The site on this bacterial thioredoxin-dependent peroxiredoxin poses a problem of mixed chemistry. Charged and small polar side chains lie among a few nonpolar ones, mostly on helices, so a binder has to cover the surface while compensating the polar groups for the water they lose.

Target sequence: MALNVGDKAPAFSAKDANGNTVSLAGLSGKKFVIYFYPKDDTPGCTKEACSFRDNWGTYRAQGIEVYGVSRDDAASHQAFASKYELPFSLLVDTDGSLSRAFDVDGGGYAKRVTFIVGPDGTIEQVYTTVNTATHATDILETIGA

Starting minibinder, 72 residues: SLSKKEKIEIFIRDARRSYERAIKMMEKEIEELEKKGDDPAELEEKKEDLKSAKRNVRIKMRALRRRLRKLR

Structure prediction before any mutation:
Amino acid sequence: MALNVGDKAPAFSAKDANGNTVSLAGLSGKKFVIYFYPKDDTPGCTKEACSFRDNWGTYRAQGIEVYGVSRDDAASHQAFASKYELPFSLLVDTDGSLSRAFDVDGGGYAKRVTFIVGPDGTIEQVYTTVNTATHATDILETIGA
Amino acid sequence: SLSKKEKIEIFIRDARRSYERAIKMMEKEIEELEKKGDDPAELEEKKEDLKSAKRNVRIKMRALRRRLRKLR
């Protein structure tokens, strides 16, 4: 069993596609989505990212930050975000350390799992089954946005 | 800062657009399965999934609009 609701999110520190550091400590006091996906610019992963893009106004209005994570490098993330106009950050996990910390390592790729982390670093929701086309909206309904 | 009413209005706008795109994607999948014509069981399953999705979207959007109407 991976991380469960009520667990503390593991400590992490990762770079986004622009080289900025994102860490659990730096997100203290903020609610955020961290969603893992296998690979940039593939059909399912594109649907999932576009779902968050299409709901971005709502995530911002609710004060919920969004981070996507895959094992793709920064250049791939930059191309993916530019191509689909993704307004949220994509974290670089080329060595798999972030995927392993969250126990979603699929042996060379990140499994499609999403965590909602509260302001105190507690995991509030875990999604291991994802409808990629509606995922971002489904989350908002579950948390009562 | 945004009011509760403004937050729900944004959510309704975003959810409607997001659901519309999801439905179009399902419709496209069905069109592709029809063109291939080699898996009638999957085609029927996807058609039923689409019908259920449209019903669920209607229910969810109605609930959101109801929440908006309850705010003053």

All structures and outcomes here are a model's predictions, plausible but untested by experiment.

The starting binder meets the target mainly through its first helix. Its Ile10 and Phe11 lie against target Thr58, while Asp14, Ser18 and Tyr19 supply hydrogen bonds and Arg21 pairs with target Asp54. Lys60 and Arg67 reach over from the second helix. This design is the first baseline, the best design so far, against which a candidate is judged. Residues belong to the binder unless marked as the target's.

## Candidate 1

Asp14 to Gln with Arg67 to Ser gives a far poorer predicted binder. In the baseline, Asp14 hydrogen-bonds to the backbone of target Gly57 and Thr58 and to that threonine's hydroxyl, while Arg67 bonds to the backbone of target Ala145. The candidate cannot be placed reliably on the target. Losing either the carboxylate or the arginine's reach could be responsible, and neither mutation is kept.

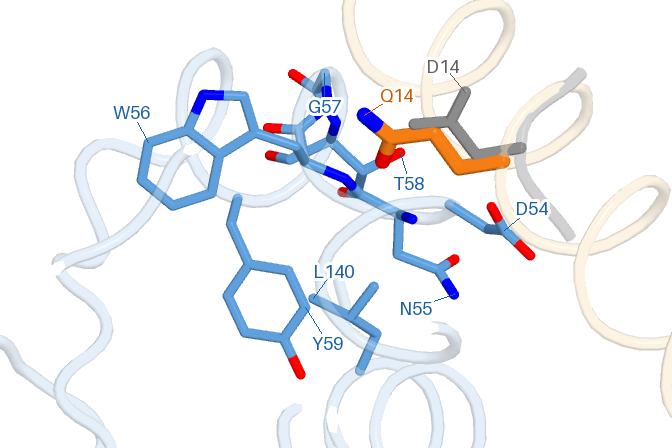
Asp14 to Gln, laid onto the baseline pose near target Asn55, Gly57 and Thr58, with the old side chain gray, the new one orange and target residues blue. Each close-up shows one of several predicted models, with close polar atoms joined by dashes; some don't hold up in repeat predictions, and the text doesn't count them.

## Candidate 2

Leu2 to Tyr and Asn56 to Arg make a better predicted binder. Tyr2, in the opening loop, rests on target Ala61 just as leucine does, and position 56 on the second helix has no lasting contact in either form. The contacts do not explain the gain. Both mutations enter the baseline.

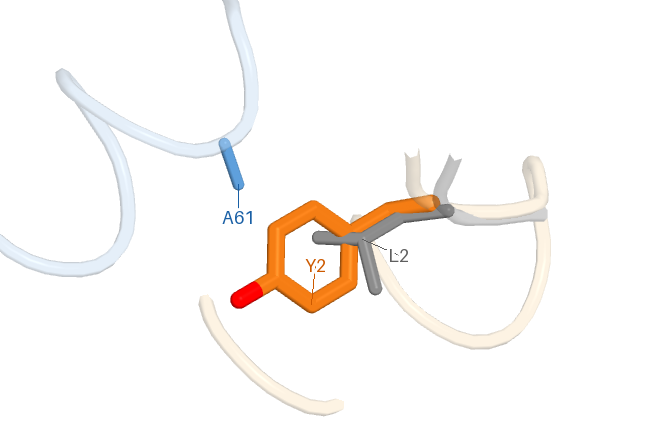
Leu2 to Tyr, beside target Ala61.

## Candidate 3

With Asp14 to Ser and Tyr19 to His, the design is a far poorer predicted binder, and the baseline stands. No trustworthy binding arrangement emerges. Serine lacks the charge and reach of Asp14, and histidine may not replace Tyr19, which covers target Thr134 and Thr137 and hydrogen-bonds to target Glu141.

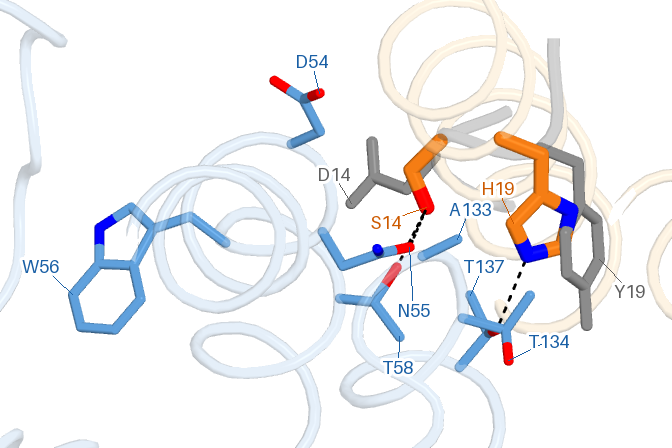
Asp14 to Ser and Tyr19 to His, with target Asn55, Thr58, Thr134 and Thr137.

## Candidate 4

Asp14 to Met plus Tyr19 to Phe yields a poorer predicted binder, which is set aside. Met14 touches target Gly57 without the aspartate's hydrogen bonds. Phe19 still covers target Thr134 and Thr137 but has no hydroxyl for target Glu141. Elsewhere, Ile10 and Phe11 leave target Thr58, while Met25 and Met26 gain target Cys50 and Lys47, respectively. The new packing apparently cannot repay the lost polar bonds.

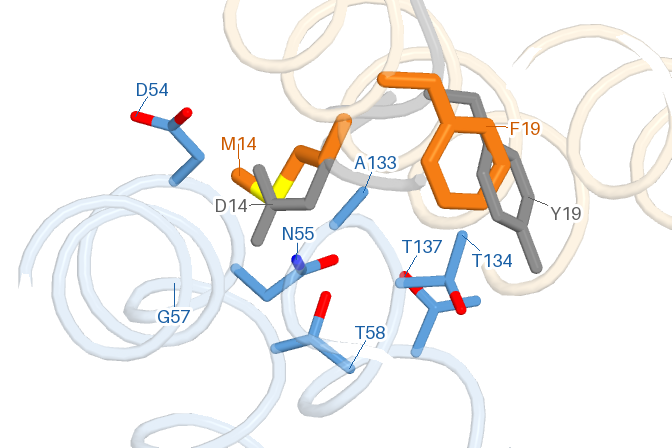
Asp14 to Met and Tyr19 to Phe, with target Gly57, Thr58, Thr134 and Thr137.

## Candidate 5

Changing Ser18 to Arg and Glu29 to Trp produces a much poorer predicted binder, so both are dropped. In the baseline, Ser18 hydrogen-bonds to target Asn55 and Glu29 forms a salt bridge with target Lys47. The candidate's placement is uncertain. Arginine may crowd the space around position 18, and tryptophan cannot supply the ion pair.

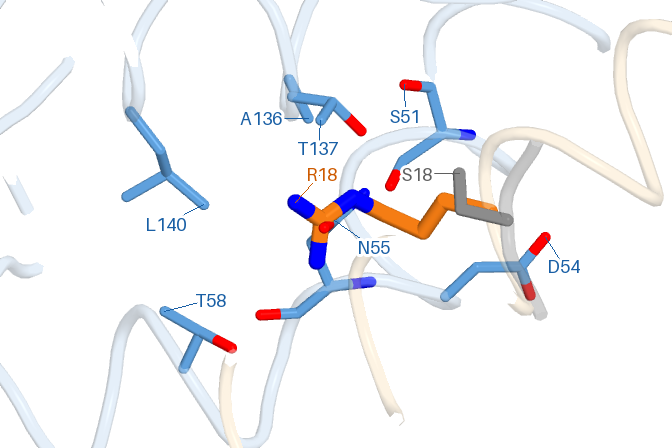
Ser18 to Arg, laid onto the baseline pose among target Ser51, Asp54, Asn55 and Thr137.

## Candidate 6

Tyr2 to Leu and Phe11 to Arg leave predicted binding about the same, and the baseline is retained. Leu2 keeps the contact with target Ala61. Like the phenyl ring, Arg11 lies against target Thr58, Leu140 and Ala145; it loses target Thr137 but adds a hydrogen bond to the backbone of target Ala145. Its long aliphatic stem plausibly stands in for the ring.

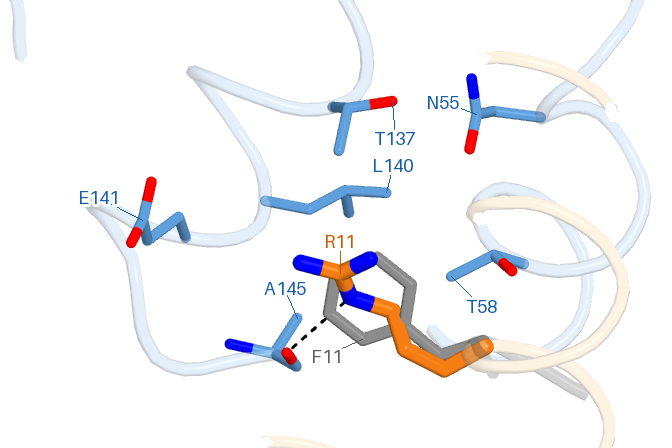
Phe11 to Arg, with target Thr58, Thr137, Leu140 and Ala145.

## Candidate 7

Tyr2 to Leu, now with Phe11 to Ile, makes a far poorer predicted binder and is not kept. There is no dependable complex to inspect, but this candidate differs from the previous one only at position 11, which implicates isoleucine. A short, beta-branched side chain probably cannot span target Thr58, Leu140 and Ala145 as phenylalanine and arginine do.

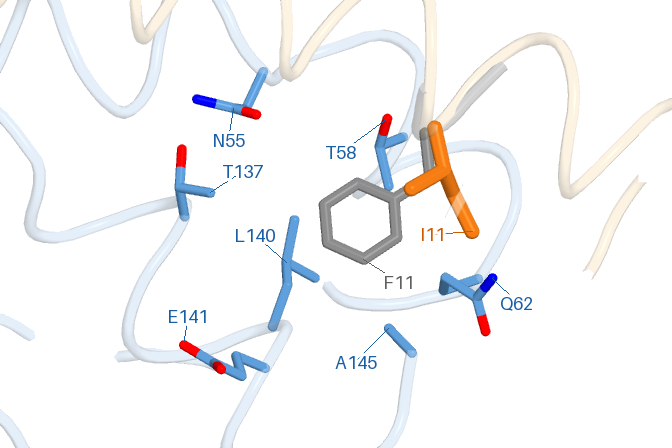
Phe11 to Ile, with target Thr58, Thr137, Leu140 and Ala145.

## Candidate 8

The candidate carrying Ala15 to Leu and Met25 to Ser is a poorer predicted binder. Leu15 presses on target Thr137, which alanine only grazes, but Phe11 loses that same threonine. Ser25 largely gives up methionine's contact with target Lys47. Either crowding or lost coverage may outweigh the new salt bridges from Arg56 to target Asp138 and Glu141. The baseline holds.

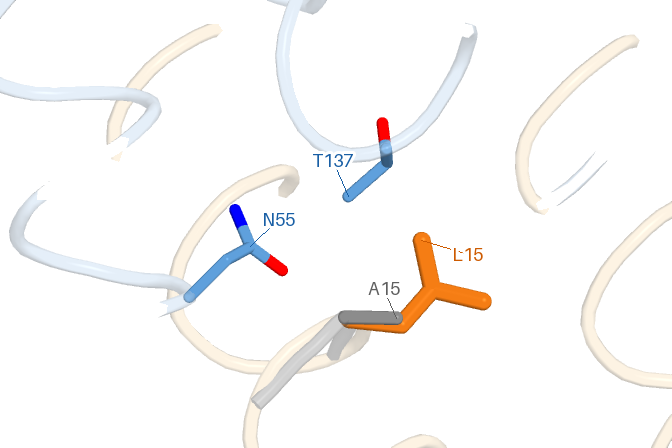
Ala15 to Leu, beside target Asn55 and Thr137.

## Candidate 9

Tyr19 to Val and Arg67 to Glu result in a far poorer predicted binder. Val19 just brushes target Thr137, losing the ring's contact with target Thr134 and the hydrogen bond to target Glu141. The Glu67 carboxylate cannot donate a hydrogen bond, and the link to target Ala145 disappears. The two losses cannot be weighed separately, and both mutations are discarded.

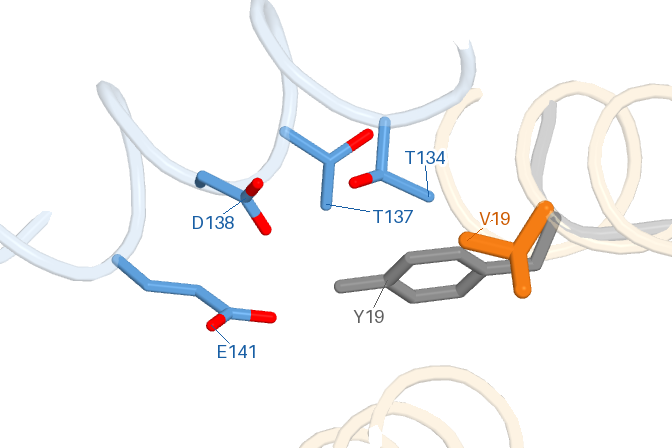
Tyr19 to Val, with target Thr134, Thr137, Asp138 and Glu141.

## Candidate 10

Ala15 to Ser with Lys35 to Ala is neither a better nor a poorer predicted binder. Ser15 skims target Asn55 and Thr137 as alanine does, and position 35 stays out of the interface. Met25 gains target Cys50 and Arg56 bonds to target Thr134 and Asp138, without evident benefit. The baseline is unchanged.

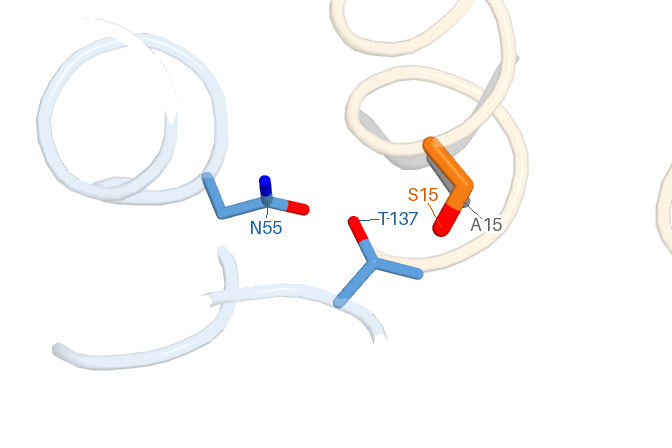
Ala15 to Ser, beside target Asn55 and Thr137.

## Candidate 11

Together, Arg21 to Lys and Asp49 to Glu give a far better predicted binder. Lys21 keeps the salt bridge to target Asp54 and, unlike arginine, does not sit close to the positive target Arg53. Glu49 comes just within reach of target Lys47, and Met25 gains target Cys50. Reduced repulsion and a longer acidic side chain may each help, though neither is isolated. Both mutations join the baseline.

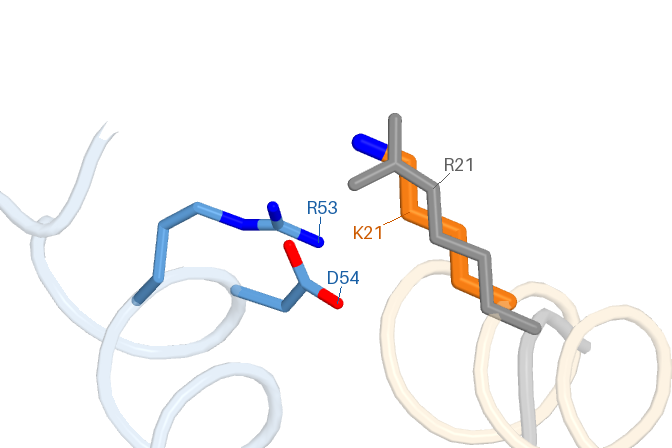
Arg21 to Lys, beside target Arg53 and Asp54.

## Candidate 12

Ala15 to Ser combined with Ser18 to Asn is a far poorer predicted binder and is not adopted. Position 15 remains marginal. Asn18 keeps serine's hydrogen bond to target Asn55 and adds others to target Ser51, Thr137 and the Ala133 backbone. However, Ala22 loses target Ala133, Met25 loses target Thr46 and Cys50, and Lys21 now approaches target Arg53. These neighboring changes may cost more than the new bonds return.

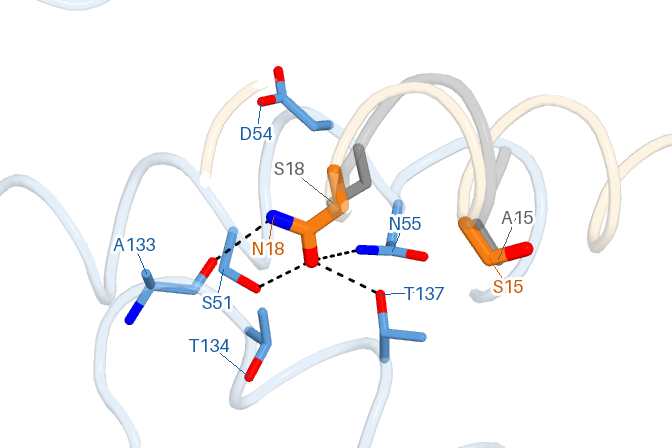
Ser18 to Asn and Ala15 to Ser, with target Ser51, Asn55, Ala133 and Thr137.

## Candidate 13

Mutating Lys7 to His and Met25 to Gln makes a much poorer predicted binder, and the baseline stays. The candidate has no well-defined position on the target. Baseline Lys7 only grazes target Ala61 and Gln62, whereas Met25 nestles against target Thr46, Lys47 and Cys50. Putting a polar amide on that patch is the likelier cause, though unproven.

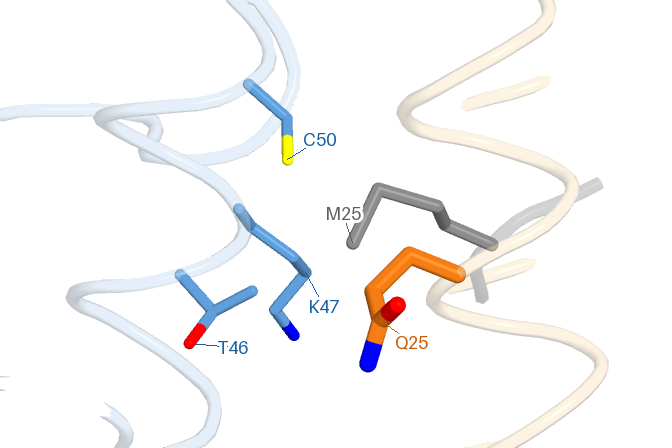
Met25 to Gln, laid onto the baseline pose by target Thr46, Lys47 and Cys50.

## Candidate 14

Tyr2 to Ile and Arg67 to Asp give a far poorer predicted binder, with no credible docking, and neither is retained. Isoleucine replaces the ring lying on target Ala61. Aspartate cannot reproduce arginine's hydrogen bond to target Ala145, and it may be repelled there, at the carboxyl end of the modelled chain.

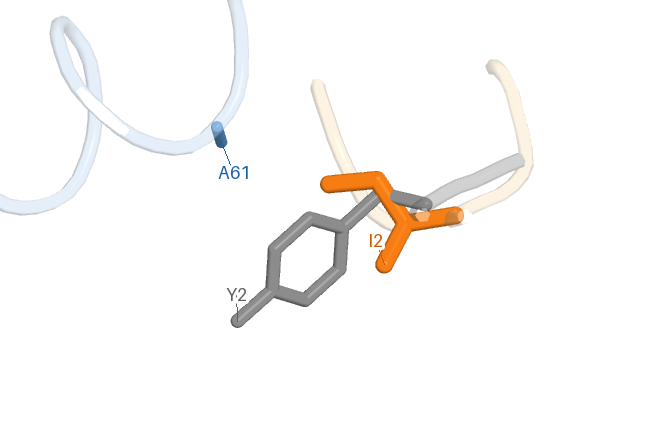
Tyr2 to Ile, beside target Ala61.

## Candidate 15

With Ser18 to Asn and Lys21 to Arg, the design is a better predicted binder and becomes the baseline. Asn18 again extends serine's hydrogen bonding from target Asn55 to target Ser51, Thr137 and the Ala133 backbone. Arg21 lies along target Asp54 as well as pairing with it, despite the nearby target Arg53. Asp14 gains packing against target Asp54, and Lys60 against target Glu141.

Ala22 and Met25 lose the same contacts as in candidate 12, so those losses alone cannot explain that result. The two candidates differ only at positions 15 and 21. Since Ser15 appears harmless in candidate 10, Asn18 probably works best alongside Arg21.

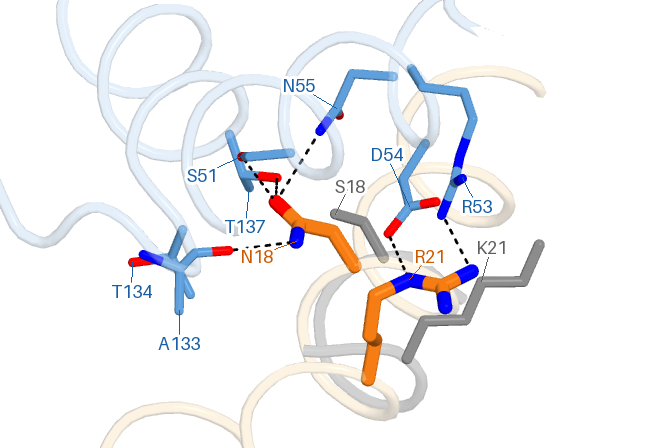
Ser18 to Asn and Lys21 to Arg, with target Ser51, Arg53, Asp54, Asn55, Ala133 and Thr137.

## Candidate 16

Ile10 to Ala plus Asn18 to Leu produces a far poorer predicted binder, which is dropped. Its binding mode is unresolved. Leucine is close to asparagine in size but cannot make its side-chain hydrogen bonds, and alanine removes most of the bulk covering target Gly57 and Thr58. Either change could matter.

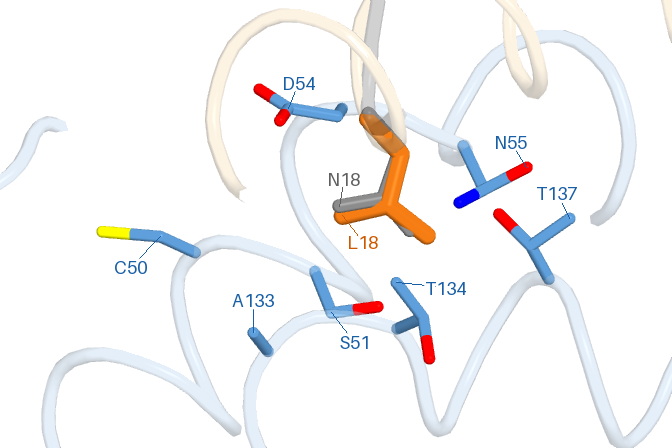
Asn18 to Leu, laid onto the baseline pose among target Ser51, Asn55, Ala133 and Thr137.

## Candidate 17

Ala15 to Ser and Lys70 to Ala make a roughly equivalent predicted binder, so the baseline remains. Position 15 again only skims target Asn55 and Thr137, and neither residue at position 70 engages the target. Lys60 loses its salt bridge to target Asp138, which suggests that this pairing is dispensable.

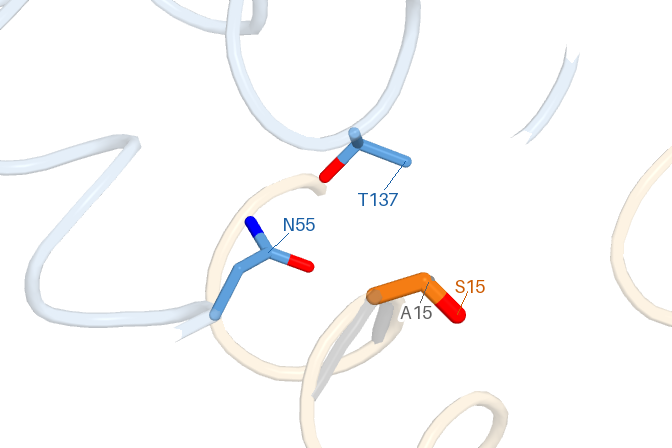
Ala15 to Ser, next to target Asn55 and Thr137.

## Candidate 18

Asn18 to Gln with Arg67 to Asp is a far poorer predicted binder and goes no further. The model finds no convincing fit. Glutamine keeps the amide, but its extra methylene may misalign it with target Ser51, Asn55 and Thr137. Asp67, also present in candidate 14, could account for the drop by itself.

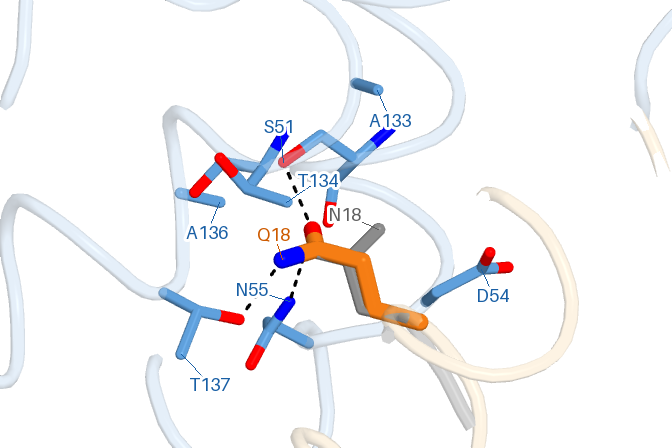
Asn18 to Gln, with target Ser51, Asn55, Ala133 and Thr137.

## Candidate 19

Arg21 to Lys and Arg67 to Val yield a much poorer predicted binder, leaving the baseline in place. The complex is too uncertain to show new contacts. Valine cannot replace arginine's bond to target Ala145, and lysine may cover target Asp54 less well. Lys21 accompanies a gain beside Ser18 but losses beside Asn18, consistent with coupling between these positions.

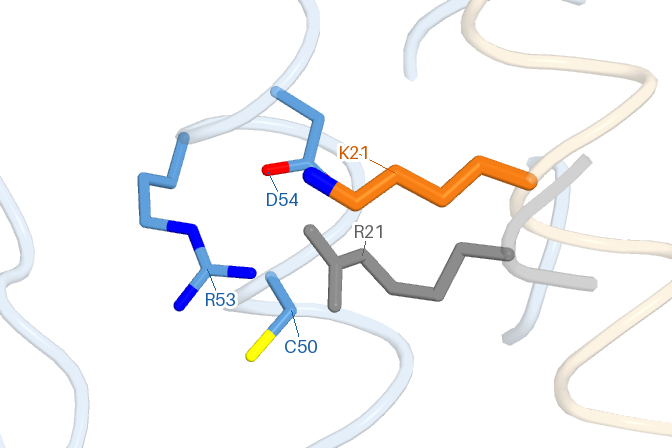
Arg21 to Lys, with target Cys50, Arg53 and Asp54.

## The resulting design

Candidate 15 is the best overall, a far better predicted binder than the start, with a confidently modelled interface. It carries Leu2 to Tyr, Ser18 to Asn, Asp49 to Glu and Asn56 to Arg, with position 21 back at arginine.

Final sequence: SYSKKEKIEIFIRDARRNYERAIKMMEKEIEELEKKGDDPAELEEKKEELKSAKRRVRIKMRALRRRLRKLR

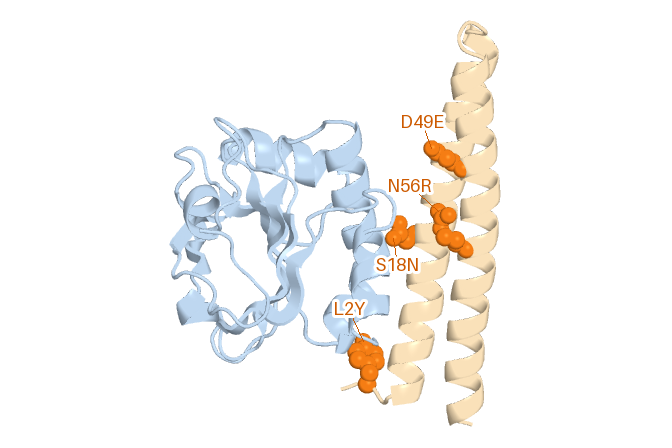
The whole final complex, with the target pale blue, the binder pale orange and side chains that differ from the start as orange spheres.

## What this target wants

The predictions favor a helix with a closely fitted polar center. Asp14 offers a carboxylate to the backbone of target Gly57 and Thr58, while the compact amide of Asn18 links target Ser51, Asn55, Ala133 and Thr137. Position 21 supplies a positive charge for target Asp54, apparently best as arginine when position 18 is asparagine.

Around that center, they favor side chains with reach: phenylalanine or arginine at position 11 toward target Leu140, Tyr19 with its hydroxyl on target Glu141, and nonpolar Ile10 and Met25 on the flanks. From the second helix, Lys60 pairs with target Glu141 and Arg67 bonds to target Ala145. Position 15 is best left small.

The clearest thing to avoid is isoleucine at position 11. On the less certain evidence of paired mutations, the predictions also disfavor replacing Asp14, Tyr19 or Arg67, putting a longer or nonpolar residue at position 18, and making position 25 polar.